# Mutating a minibinder against a SnoaL-like polyketide cyclase

The target is a SnoaL-like polyketide cyclase from the Terrabacteria group.

Target sequence: MSTTTSLDQDNLALVRKVSDAVNARRYDDMDALFATDFVDHNPAWSVDNLPALKALIKGAQEALDFRADLDALYPADGNRVIMQITFRGRHVKPVFGVAPTFKDVSWTSIEVYRIENDRVAERWVQADTAGLMRQVGVTLPQ

Starting binder: MKKMTLDEAYKELKEIAKTSKNKEEFIEAAKKFIKEFADNPENPFSEEDIGQVKFLAMALAQLFQ

Backbone model:
């Protein structure tokens, strides 16, 4: 039976601050939360860095006007946090090459954060971006 | 063609998805296209625009088996 340590609580608090910064649209606040050599792993791409992550989030947030609703946080291995999120917003500017539909949208994500020296050092993400794309009316050709 | 609008970049990514046989082929082609788009001095797009192109590519990749 595992118990939550003081280090686990520190790691959870750090990751909560990341989602708080996104929800506040204070992307510069993220600079103090991430390691300078932070690596953002993306299942479709090579490794991204913090400036690229901030730019992606900002653009998506402007088009979809979303909040990150934190469903659950789990500490793991003394240096990891697993985050379950539901993003909820509204399609208010062009995204995916589609004019705004003004429909409410929601999609989920599971993210793993590795913490080192009280900073986020790495992130892995799986988000339901295909489900989001369908909600705004983009379909894959056969 | 090296000069490209953001809408043209979206259309090109969708066309790459249409013609790719599988997820791995799409990811390889999309990465190549995005690198050429992002590094193109004739089309100096903001980091936000590049992020939006990547966002579409991430979504398109998930539609493959």
């Amino acid at each position: 039976m595992s118990t939550t340590t003081s280090l686990d609580q520190d790691n959870l608090a750090l990751v909560r601050k990341v989602s708080d910064a996104v929800n506040a649209r204070r992307y510069d606040d993220m600079d103090a939360l991430f390691a300078t050599d932070f690596v953002d792993h993306n299942p479709a791409w090579s490794v991204d860095n913090l400036p690229a992550l901030k730019a992606l989030i900002k653009g998506a947030q402007e088009a979809l006007d979303f909040r990150a609703d934190l469903d659950a946080l789990y500490p793991a291995d003394g240096n990891r946090v697993i985050m379950q999120i539901t993003f909820r917003g509204r399609h208010v500017k062009p995204v995916f090459g589609v004019a705004p539909t003004f429909k409410d949208v929601s999609w989920t994500s599971i993210e793993v954060y590795r913490i080192e020296n009280d900073r986020v050092a790495e992130r892995w993400v799986q988000a339901d971006t295909a489900g989001l794309m369908r909600q705004v009316g983009v379909t894959l050709p056969q | 063609m090296k000069k490209m609008t953001l809408d043209e970049a979206y259309k090109e990514l969708k066309e790459i998805a249409k013609t790719s046989k599988n997820k791995e082929e799409f990811i390889e082609a999309a990465k190549k296209f995005i690198k050429e788009f992002a590094d193109n001095p004739e089309n100096p797009f903001s980091e936000e625009d590049i992020g939006q192109v990547k966002f579409l590519a991430m979504a398109l990749a998930q539609l493959f088996q």

All structures and effects here come from prediction rather than measurement, and real binding may differ.

## 1. K14→R + Q62→F

This mutant is predicted to be deleterious. In the starting binder, K14 hydrogen-bonds to the backbone of target F96, and Q62 to target A127, T129 and A130. The mutant cannot be placed reliably on the target. Phenylalanine cannot make glutamine's side-chain hydrogen bonds, a plausible cause, though K14→R may contribute.

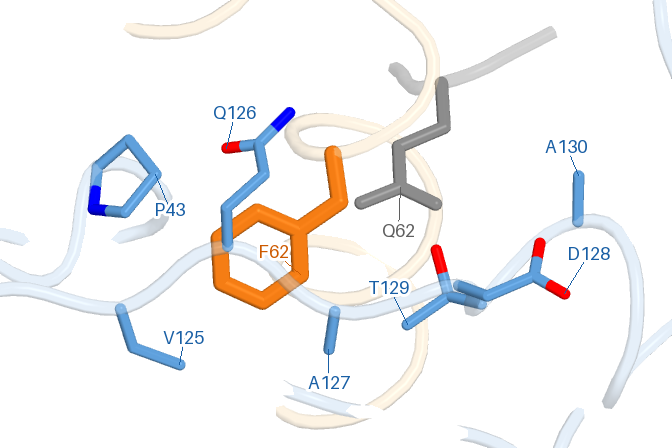
Q62→F near target A127, T129 and A130, with the old side chain gray, the new one orange and target residues blue. In every panel, a dashed line is a polar contact in that particular model; only those that persist from model to model count as bonds in the text.

## 2. G51→A + L56→F

The predicted effect is positive. Both positions lie in the binder's third helix. Where glycine only grazed the target, alanine rests against its A55 and L56. Binder F56 keeps leucine's contact with target F96 and also reaches M133 and V138. Either mutation could be improving the hydrophobic fit, and both enter the baseline.

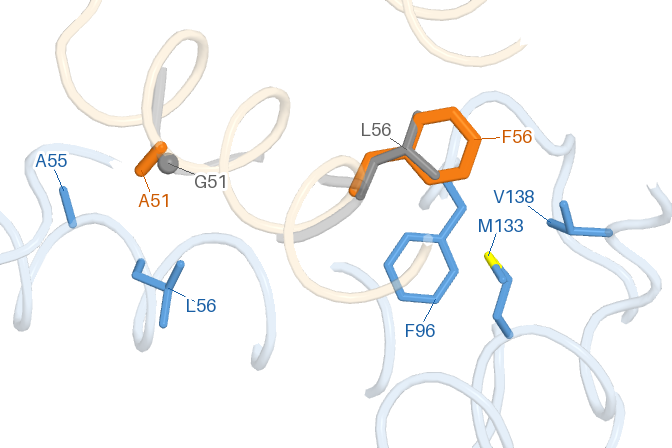
G51→A and L56→F with target A55, L56, F96, M133 and V138.

## 3. K18→V

Valine here is predicted to be beneficial. In the binder's first helix, K18 lay against target P141, while V18 touches both L140 and P141. A compact, uncharged side chain probably suits this nonpolar stretch of loop better. The baseline takes on V18.

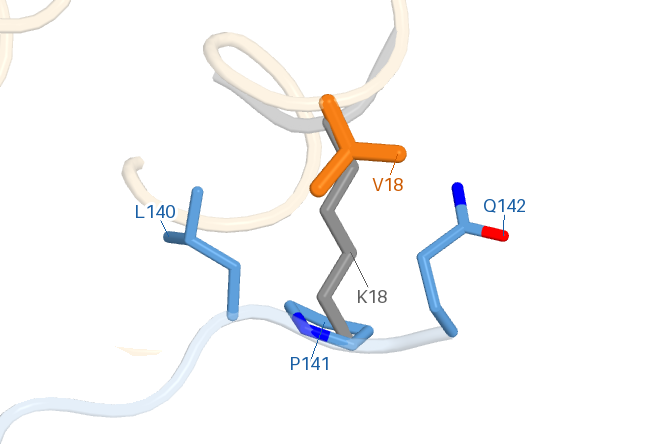
K18→V beside target L140 and P141.

## 4. Y10→L + L60→M

Together these are predicted to be very harmful. Binder Y10 lies against target F96 and G97, which the smaller leucine hardly reaches. Position 60 trades target M133 for L140, and binder K14 loses its hold on the target's T139–P141 loop. Either mutation could be responsible.

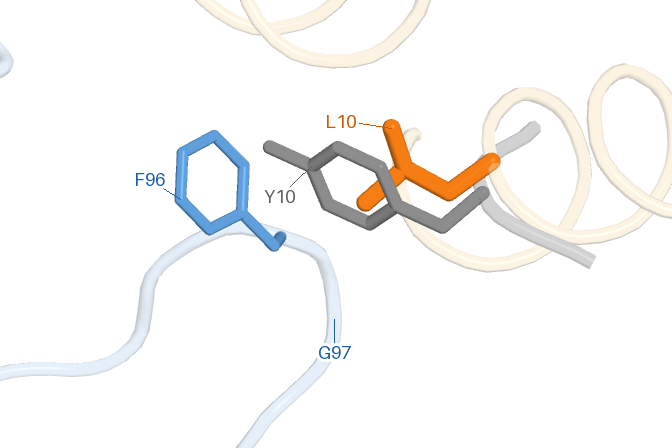
Y10→L beside target F96 and G97.

## 5. E15→D + L60→Q

The predicted effect is strongly negative. Binder E15 only brushed target P141, so shortening it gives up little direct contact. Glutamine at 60, however, largely loses leucine's packing against target M133. A polar amide at this greasy spot is the likelier culprit.

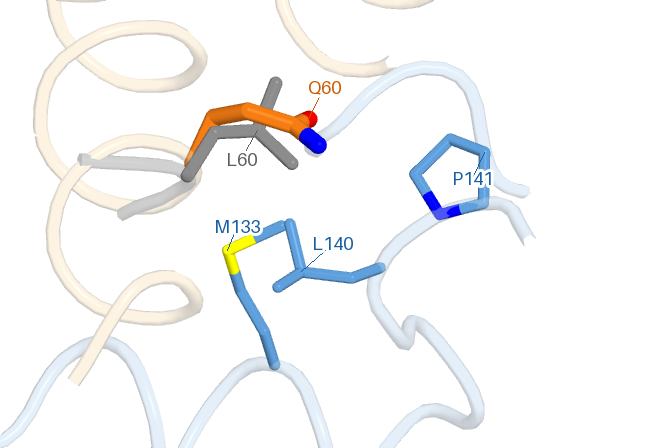
L60→Q near target M133, L140 and P141.

## 6. F56→Y

This single mutation is predicted to be deleterious. The binder's ring still meets target F96 and M133 but loses V138, and binder K14 again lets go of its loop. The added hydroxyl seems poorly suited to these hydrophobic surroundings.

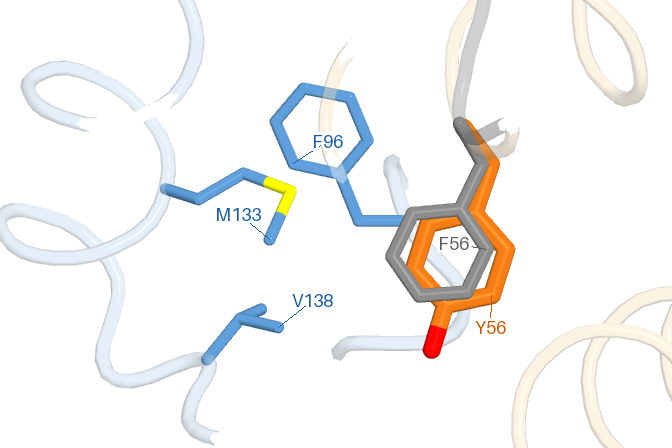
F56→Y with target F96, M133 and V138.

## 7. E15→K + L60→R

This pair is predicted to be highly deleterious. Binder K15 finds no lasting partner. R60 still touches target M133 but brings a charge to a nonpolar surface, and binder K14's loop contacts disappear. Methionine, glutamine and arginine have now all fared badly at 60, which suggests a preference for leucine, although each came with a second mutation.

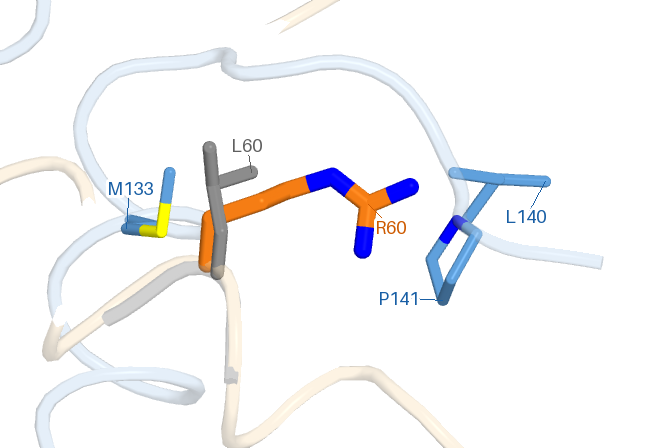
L60→R near target M133, L140 and P141.

## 8. F56→Y + A57→E

The prediction is strongly negative. Binder Y56 again misses target V138. At 57, a small alanine against target W45 becomes a charged glutamate touching both A44 and W45, while binder A30 loses W45. Since tyrosine alone costs less, glutamate probably adds a penalty of its own.

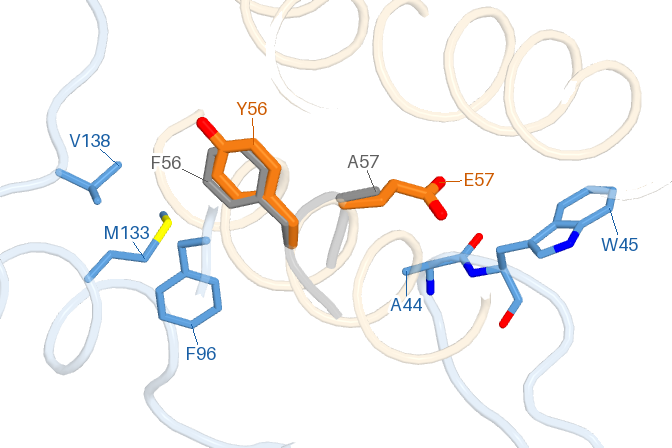
F56→Y and A57→E with target A44, W45, F96, M133 and V138.

## 9. K14→I + E48→N

These mutations are predicted to be harmful. Binder I14 keeps target L140 but gives up P141 and the hydrogen bond to the T139 backbone. N48 loses glutamate's hydrogen bond to the backbone of target G59. It also removes a negative charge near target E62, but any relief apparently fails to cover the losses.

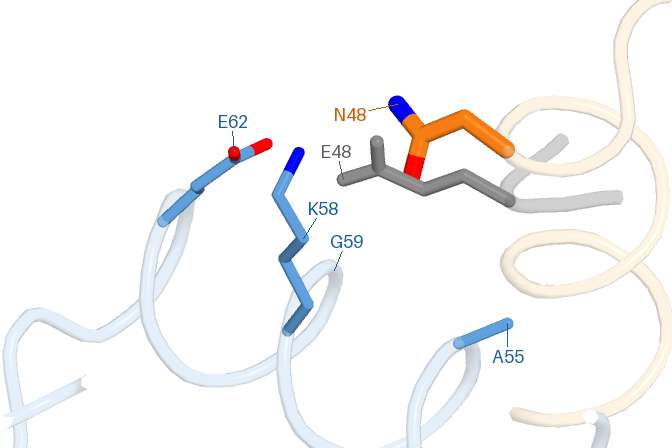
E48→N near target K58, G59 and E62.

## 10. M58→W + L63→K

A large negative effect is predicted. Binder W58 keeps target N42 and W45, leaves target L56, and reaches V125, A127 and T129. K63 sets a charge beside target M133 and L140. Binder E48 and Q52 also lose their hydrogen bonds to the target, so the bulky ring may be shifting the helix, or the lysine may be costly.

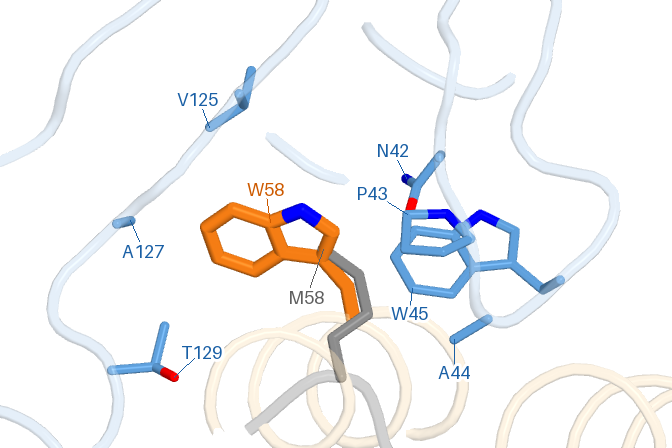
M58→W among target N42, W45, V125, A127 and T129.

## 11. F26→I + K31→Q

The mutant is predicted to be deleterious. In the binder's second helix, F26 and K31 both lean on target W45. Glutamine preserves that contact, but isoleucine does not, which points to the missing aromatic ring as a possible cause.

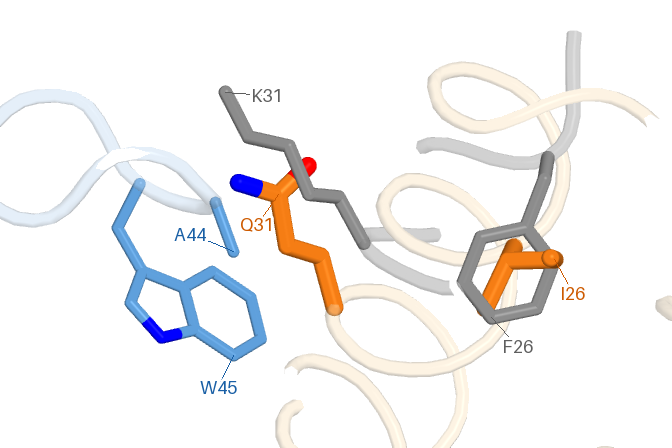
F26→I and K31→Q near target A44 and W45.

## 12. E47→V + A59→V

The predicted effect is sharply negative. Binder position 47 only skims target A55 either way, and V59 meets the same target residues as alanine: F96, T129 and M133. These contacts do not explain the drop. Branched valine may crowd a snug site, and it is less at home in a helix.

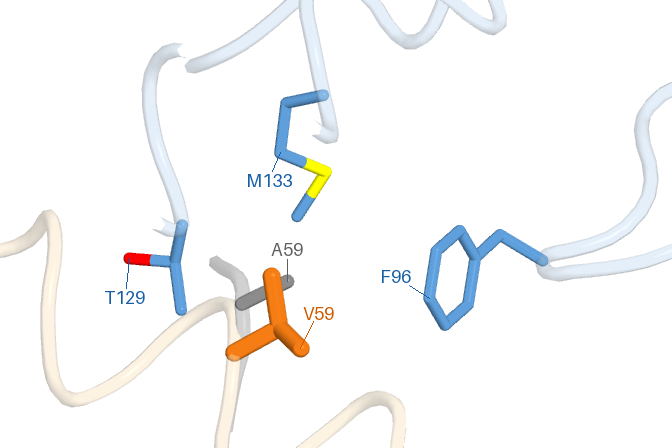
A59→V against target F96, T129 and M133.

## 13. A30→L + F55→M

This combination is predicted to be very harmful. Binder L30 adds target A44 to its contact with W45. M55 keeps target A60 and F96 but trades V95 for L56. A flexible chain may fill this hydrophobic pocket less well than a ring, though the larger L30 could also disturb the fit.

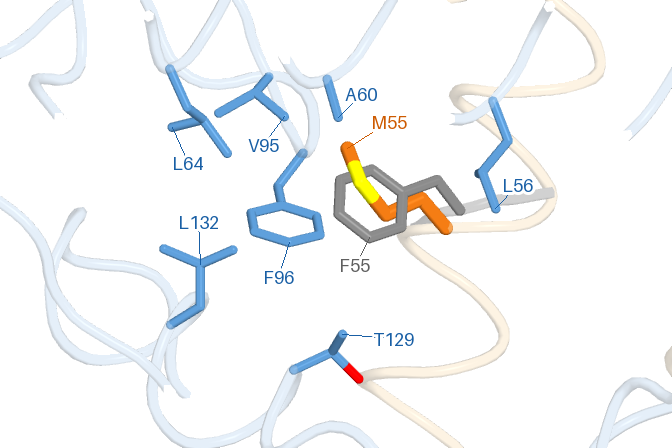
F55→M among target L56, A60, V95 and F96.

## 14. E48→W

Tryptophan here is predicted to be strongly deleterious. It lies against target K58 but loses glutamate's hydrogen bond to G59, and binder Q52 loses its contacts with target L56 and G59. As with asparagine, removing the charge near target E62 does not pay off, perhaps because the hydrogen bond matters more.

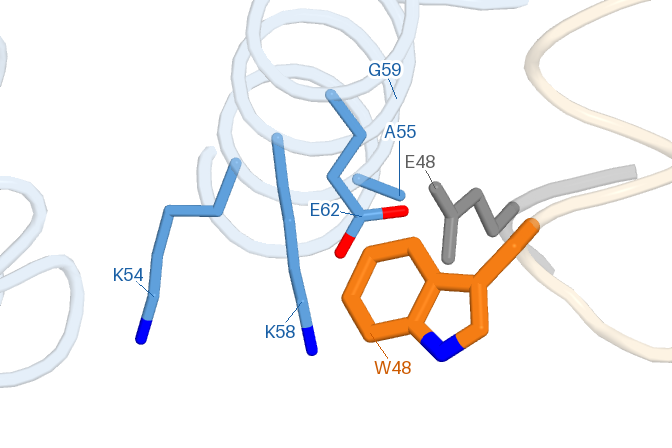
E48→W near target K58, G59 and E62.

## 15. Q52→L + F55→W

The pair is predicted to be helpful. Binder L52 exchanges a hydrogen bond to the backbone of target L56 for packing against G59 and A60. W55 retains target A60, V95 and F96 and extends to L56, L64, W107, T129 and L132. Fuller occupation of the pocket is a likely explanation, though neither mutation is tested alone. Binder E48 loses its bond to G59 but now lies along target A55 and K58, so that bond is evidently dispensable here. Both mutations join the baseline.

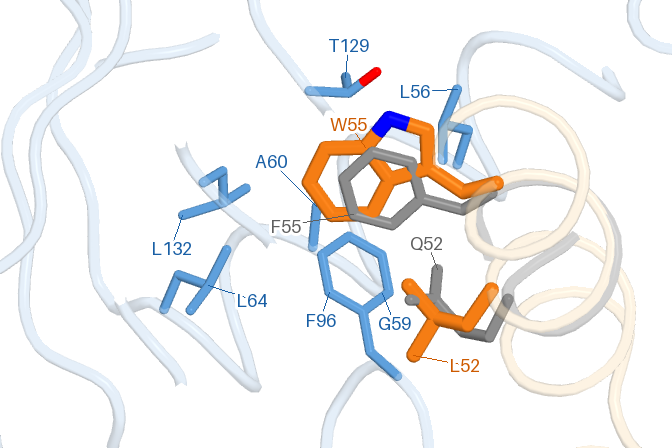
Q52→L and F55→W with target L56, G59, A60, L64, F96, T129 and L132.

## 16. I34→L + E47→P

The predicted effect is positive. Binder L34 sits against target W45 as isoleucine did, and P47 still only grazes target A55, so the contacts offer no explanation. Proline may steady the start of the third helix, or leucine may suit the second. Both are carried forward.

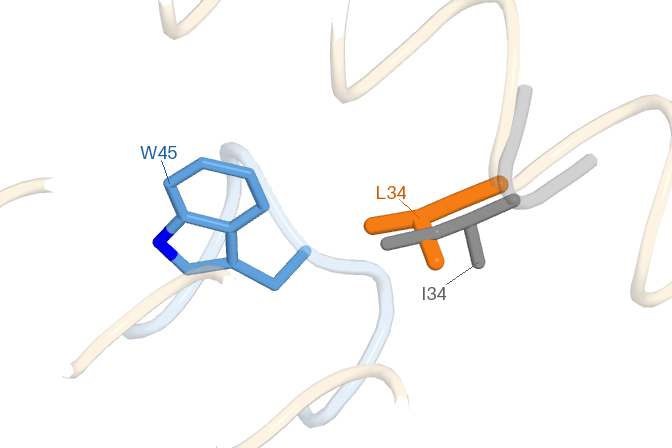
I34→L beside target W45.

## 17. L52→F

This mutation is predicted to be highly deleterious. Binder F52 keeps target G59 and A60 and adds L56, A63 and V95, but binder E48 comes away from target K58 and G59. The ring may be too bulky to let the helices sit as before.

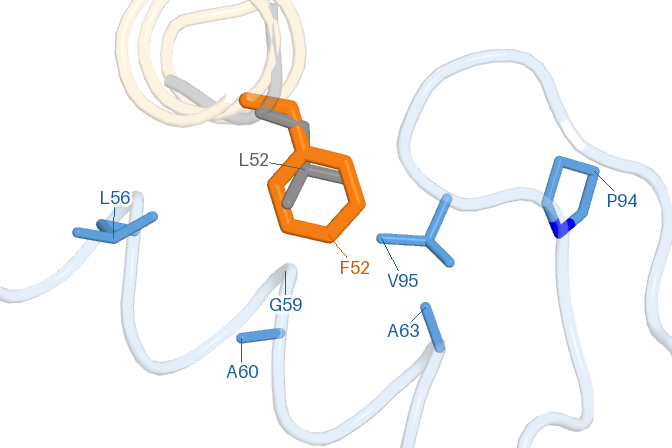
L52→F among target L56, G59, A60, A63 and V95.

## What the target wants

The best design is mutant 16, predicted to be far better than the start, with a confidently modelled interface. It carries K18→V + I34→L + E47→P + G51→A + Q52→L + F55→W + L56→F.

Final binder: MKKMTLDEAYKELKEIAVTSKNKEEFIEAAKKFLKEFADNPENPFSPEDIALVKWFAMALAQLFQ

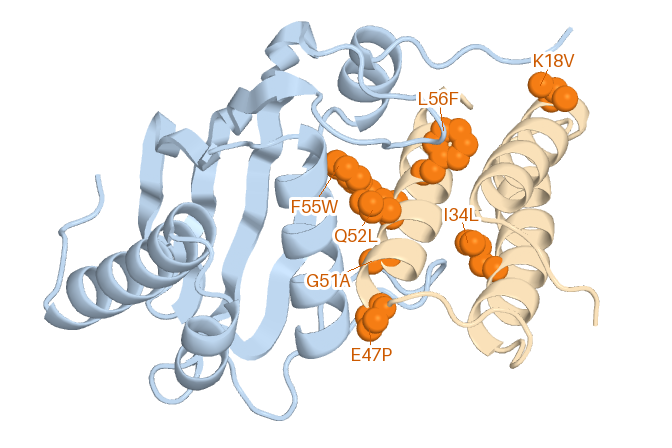
The final complex, with the target pale blue, the binder pale orange and side chains changed from the start as orange spheres.

The predictions favor a hydrophobic face on the binder's third helix, sized to each site. Tryptophan at 55 fills the pocket lined by target L56, L64, F96, W107 and L132, while phenylalanine at 56 covers target F96, M133 and V138. Alanine appears to suit binder positions 51, 57 and 59, and leucine 52, 60 and 63.

Around this core, binder F26, I27, A30, L34, A57 and M58 enclose target W45. Binder Y10 rests on target F96 and G97, and V18 on P141. The favored polar anchors are binder Q62, hydrogen-bonded to target A127, T129 and A130; K14, bonded to the T139 backbone; and E48, which ends up in a salt bridge with target K58.

The clearest things to avoid, each predicted to be harmful on its own, are tyrosine at binder position 56, tryptophan at 48 and phenylalanine at 52. Paired mutations also argue, less firmly, against polar or charged residues at 57, 60 and 63, extra bulk at 58 and 59, and losing the rings at 10, 26 and 55. Touching more of the target does not by itself improve the prediction.